Biochemist: The target is an HxlR-type helix-turn-helix protein from Pseudomonadota: MPCAADRLLRKLWGQWKTHVIYVLGEQQACRFGVLRRRIAGISPKVLTTRLRELEADGLVWREQENSIPPKVTYGLTKAGRAVHAVLKDIEQIDL

The starting binder is a nanobody, numbered sequentially along its chain: QVKLEESGGGLVQAGGSLRLSCAASGRTLSRYDTGWFRQTPGKERELVAAIELLFGSTHYADSVKGRFTISRDNAKSTVYLQMNSLKPEDTAVYYCAASRPFHADYYWGPGTQVTVSS

In silico complex, binder last:
């Protein structure tokens, strides 16, 4: 059976996913527009897709305020924060 | 600090080829995600091609798949963009970019102009 590490790595597979996690980990929560501006070259369609995938995998939460126009905010779940910490550790590996 | 400098841009006829080079100094590129972006006046910078260290994956914009190839020579601290079958729509300023893995803060080169005549 695939181990827990293998399952995690598969959830991180895909362009921009680790960048989204990293930006959200450096902030408590952010709006879609902030994420888009922080990640150079990402299209709105791709960002929407990556956020839905991360939400489905339990790494990102999404909240919509009842306002006009509606405000949508994204942040990391407890599991998402754990993944962010792992990414920071990987970054420190000096090759 | 990583410093990036592009070369190889210029004027080329449609259907032709160019190879862009991006030399890094200050630090080697072995610890960096690298890529090429392009920009036309009045539009946002568009990702053209990227090499990511995690998983060793390459990514291409749909508009260039099959025509452009990104590569990297870590020993020379150089990133390349081989551009084949060029079209007038490929006319833009091309920027080399590097970032530490997972970061969204990029180091940018000054850019090199590519002009494809019809």

How does it sit?

Structural biologist: All structures and outcomes here are computed, with none checked by experiment. In CDR3, F102 lies against the target's T18, Y22, L87 and I90, while R100 and H103 engage its E91. In CDR2, F55 meets the target's L9, L12 and W13. Framework residues cover the target's W16, A40 and G41, and the binder's R31 and E44 form salt bridges with D94 and R36, respectively.

Biochemist: What does L54E do in CDR2?

Structural biologist: Predicted affinity falls sharply. The leucine only grazes the target's T18, and with glutamate the binder has no reliable placement. Losing so light a contact explains little; the cost may lie in bringing a charge near nonpolar surface.

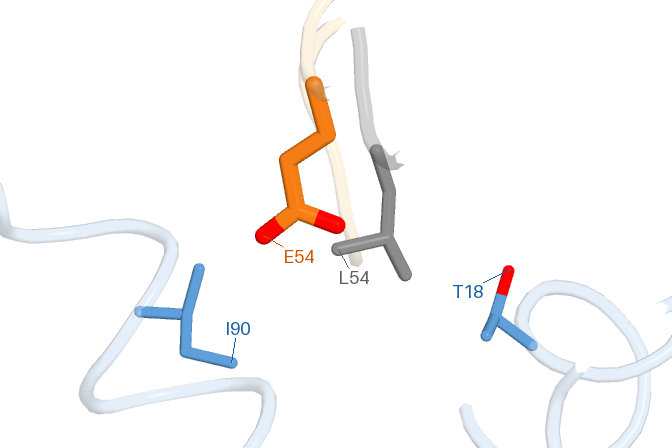
L54E laid onto the earlier pose near T18 and I90, with the old side chain gray, the new one orange and target residues blue. The close-ups each come from a single predicted structure, whose polar contacts are dashed; the text follows the consensus of the predictions, so the two can differ.

Biochemist: And H103S, in CDR3?

Structural biologist: That variant is a poorer predicted binder. Histidine both touches and hydrogen-bonds to the target's Y22 and E91; with serine, the pose becomes uncertain. Serine can hydrogen-bond too, but is probably too short to reach both partners.

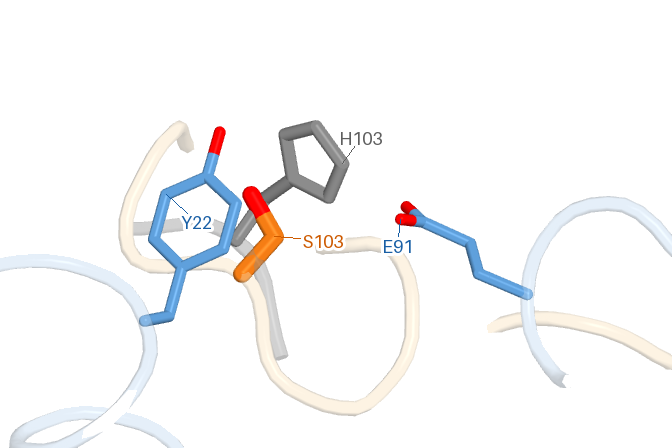
H103S with the target's Y22 and E91.

Biochemist: What about its neighbor, with F102V?

Structural biologist: Predicted affinity drops steeply. The ring fits among the target's helical residues T18, Y22, L87 and I90, whereas valine yields no dependable pose. A short, branched side chain presumably leaves that largely hydrophobic site underfilled.

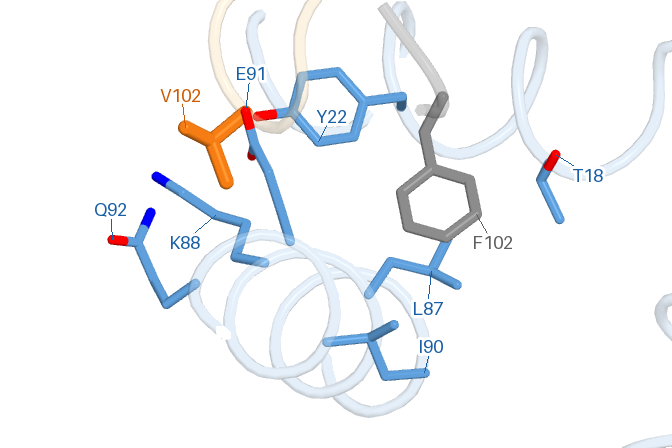
F102V laid onto the earlier pose, with the target's T18, Y22, L87 and I90.

Biochemist: How does R100G fare, also in CDR3?

Structural biologist: It makes a much poorer predicted binder. Arginine lies along the target's E91 and forms a salt bridge with it. Glycine can do neither and may loosen the loop, and no settled pose emerges.

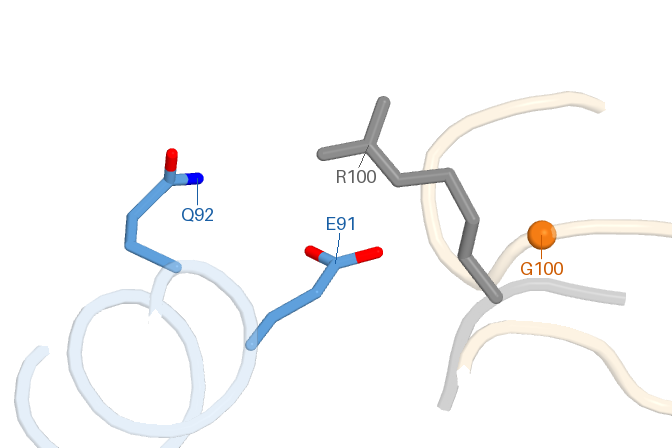
R100G with the target's E91 and Q92.

Biochemist: Back at position 54, what does L54F do?

Structural biologist: Predicted affinity rises substantially. Where leucine merely brushed the target's T18, phenylalanine rests against I90 and L95, and the binder's F102 gains contact with E91. The larger, flat side chain seems to cover hydrophobic surface that leucine leaves open. This becomes the working design.

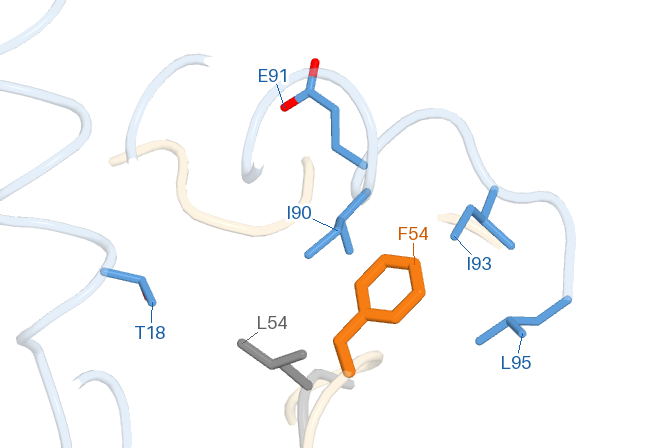
L54F with the target's T18, I90 and L95.

Biochemist: And F54W on that design?

Structural biologist: It is a far poorer predicted binder. Phenylalanine's fit against the target's I90 and L95 gives way to an uncertain pose. Tryptophan is also aromatic, but its double ring may be too bulky here.

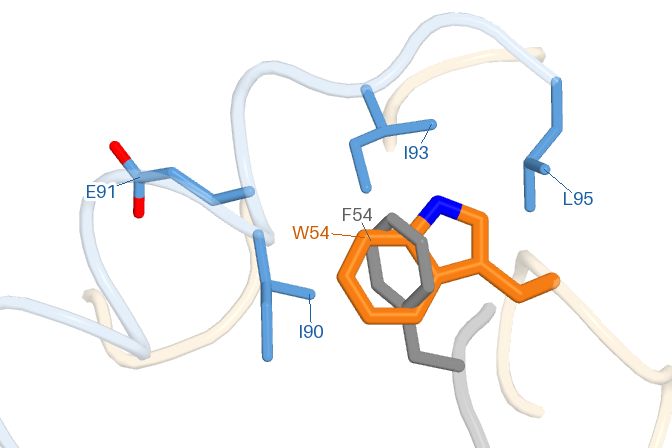
F54W laid onto the earlier pose, with the target's I90 and L95.

Biochemist: What happens with F55I and R100K together?

Structural biologist: Predicted affinity falls. In the working design, F55 touches the target's L9 and T18; isoleucine meets W13 instead. Lysine keeps the positive charge at 100, but only skims the target's E91, without arginine's salt bridge. Either mutation could be responsible.

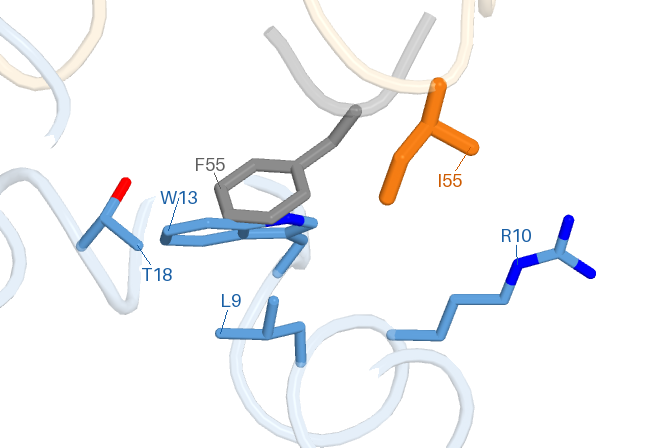
F55I with the target's L9, W13 and T18.

Biochemist: And F55L by itself?

Structural biologist: Here predicted affinity falls a long way. Leucine also trades the target's L9 and T18 for W13, and the binder's F54 loses the target's L95. Hydrophobicity alone seems insufficient at 55: the ring may also help position its neighbor.

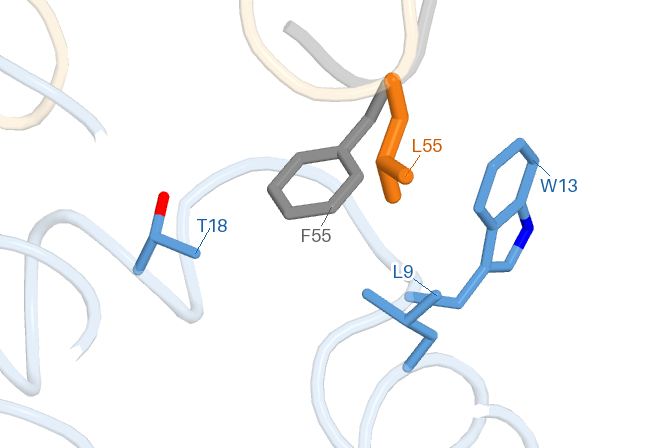
F55L with the target's L9, W13 and T18.

Biochemist: What about G56L in CDR2 with Y106W in CDR3?

Structural biologist: The pair gives a better predicted binder. Neither glycine nor leucine at 56 holds a consistent target contact in this comparison, and tryptophan touches the target's A40 more lightly than tyrosine does. Meanwhile F54 exchanges the target's L95 for L9, and F55 loses L9. These contacts don't explain the gain, and neither mutation can be credited alone. Both enter the working design.

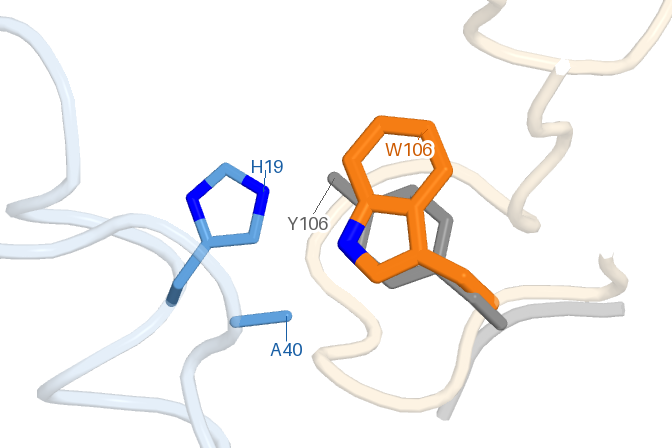
Y106W with the target's H19 and A40.

Biochemist: How does F102L compare with that?

Structural biologist: Predicted affinity is much lower. Phenylalanine contacts the target's T18, Y22, L87, I90 and E91, while leucine leaves the binder without a convincing pose. Taken with valine, this suggests the site needs the ring's breadth and flat shape.

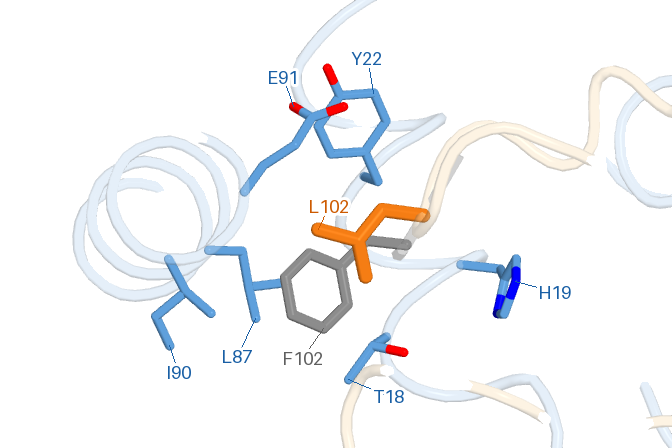
F102L with the target's T18, Y22, L87, I90 and E91.

Biochemist: And S57G, in CDR2?

Structural biologist: Predicted affinity rises. Serine just brushes the target's W13, and glycine makes no lasting contact. Nearby, however, F55 gains the target's L9, T18 and L87, while F54 lets go of L9. Glycine's backbone freedom may let the loop seat F55 more fully. The working design takes on this mutation.

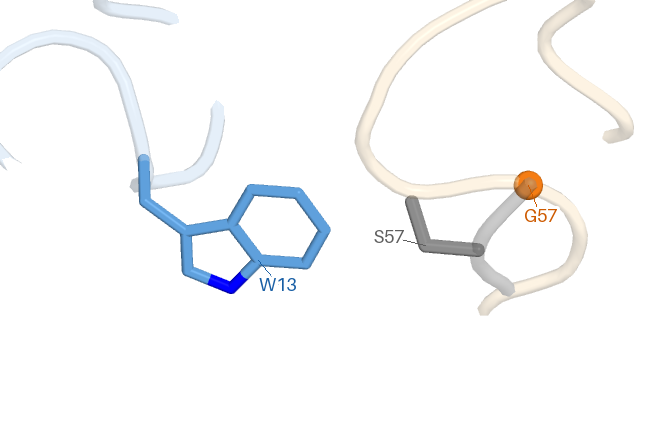
S57G with the target's W13.

Biochemist: What does L53M do alongside R100G?

Structural biologist: That variant is a much poorer predicted binder. L53, in CDR2, has only a glancing contact with the target's L95, while R100 supplies the salt bridge to E91. With both replaced, the pose is unreliable. R100G alone was already very costly in the starting design, so it may suffice here; methionine's own effect is unknown.

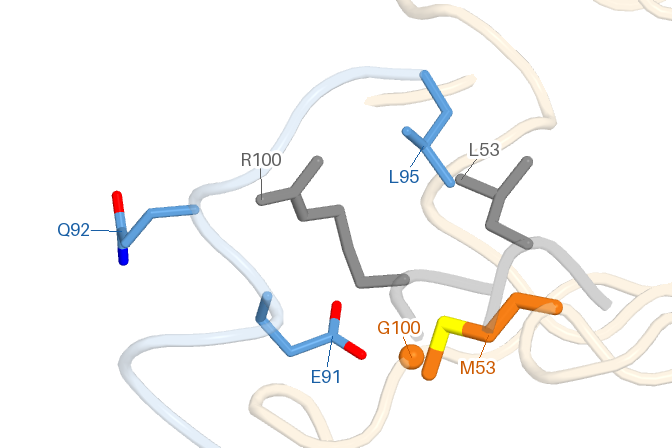
R100G and L53M with the target's E91, Q92 and L95.

Biochemist: What if F54L restores the original leucine?

Structural biologist: Predicted affinity declines steeply. In the working design, F54 touches the target's I90 and L95; leucine retains only I90. F55 also loses the target's L87, and F102 loses E91, suggesting that the ring at 54 helps seat both loops.

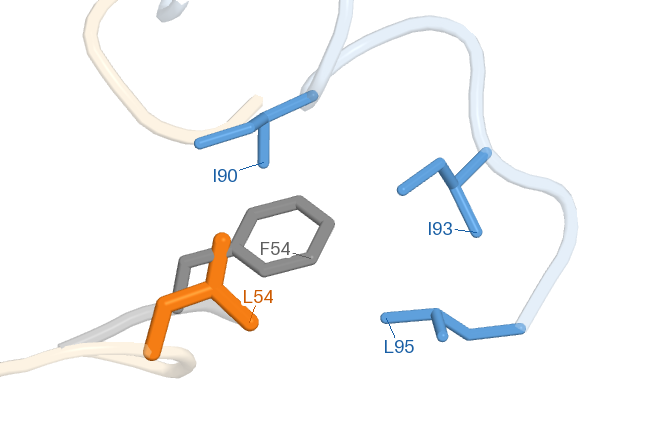
F54L with the target's I90, I93 and L95.

Biochemist: How about A104R, in CDR3?

Structural biologist: The result is a far poorer predicted binder. Alanine tucks against the target's I39, whereas arginine gives no trustworthy pose. A long, charged side chain may crowd this spot, and the target's nearby R37 and R38 could repel it.

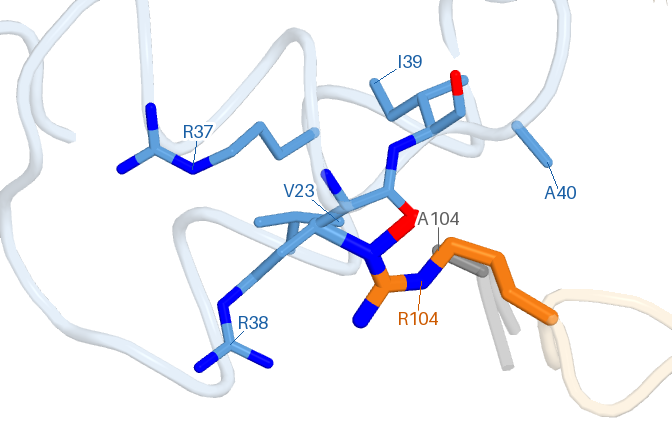
A104R with the target's R37, R38, I39 and A40.

Biochemist: And F54P?

Structural biologist: Predicted affinity falls heavily. The ring that spans the target's I90 and L95 is gone, and the binder's placement becomes doubtful. Proline has little reach and restricts the backbone, either of which could matter.

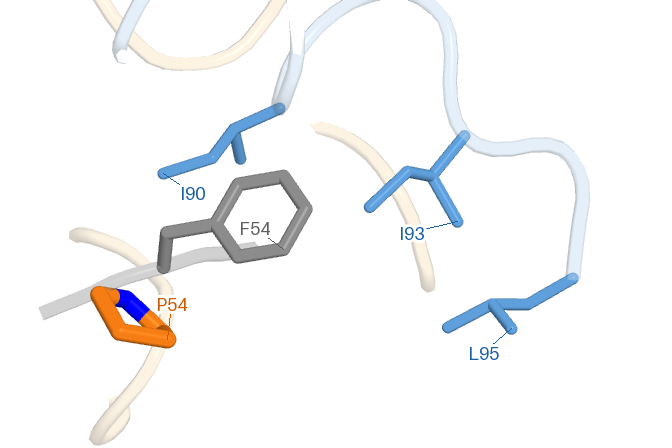
F54P with the target's I90, I93 and L95.

Biochemist: What does R100Y do?

Structural biologist: It lowers predicted affinity. Arginine's salt bridge and close contact with the target's E91 disappear, tyrosine finds no regular partner, and F55 loses the target's L87. Bulk apparently cannot stand in for the charge pairing.

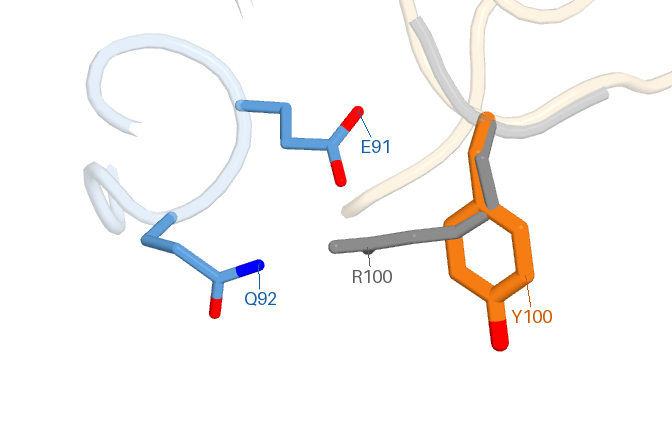
R100Y with the target's E91 and Q92.

Biochemist: Which design comes out best overall?

Structural biologist: The working design carrying L54F, G56L, S57G and Y106W: QVKLEESGGGLVQAGGSLRLSCAASGRTLSRYDTGWFRQTPGKERELVAAIELFFLGTHYADSVKGRFTISRDNAKSTVYLQMNSLKPEDTAVYYCAASRPFHADWYWGPGTQVTVSS

It is a much better predicted binder than the start, with a confidently modelled interface. In this complex, L56 does touch the target's W13 and Q15, and the binder's D105 forms a salt bridge with R38.

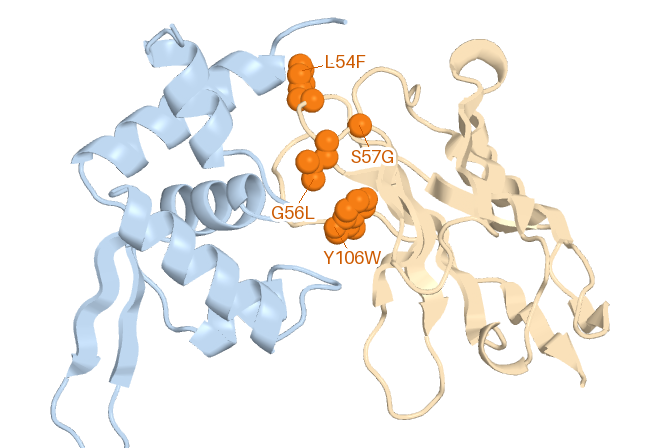
The whole final complex, with the target pale blue, the binder pale orange and side chains that differ from the start as orange spheres.

Biochemist: So what does this target want from a binder?

Structural biologist: The predictions favor phenylalanines at binder positions 54, 55 and 102, covering a largely hydrophobic surface. F54 takes the target's I90 and L95; F55 takes L9, L12, W13, T18 and L87; and F102 takes T18, Y22, L87, I90 and E91. Beside them, the target's E91 is best served by arginine at 100 for a salt bridge and histidine at 103, which hydrogen-bonds to both it and Y22.

They also favor alanine over arginine at 104, against the target's I39, and glycine at 57, probably for loop freedom. L56 and W106 are supported only as a pair. The framework contacts and outer salt bridges remain, but no variant probes them.

The changes to avoid, on these predictions, are smaller aliphatic replacements for any of those phenylalanines, glutamate, proline or tryptophan at 54, and mutations at 100 or 103 that give up the polar contacts with the target's E91.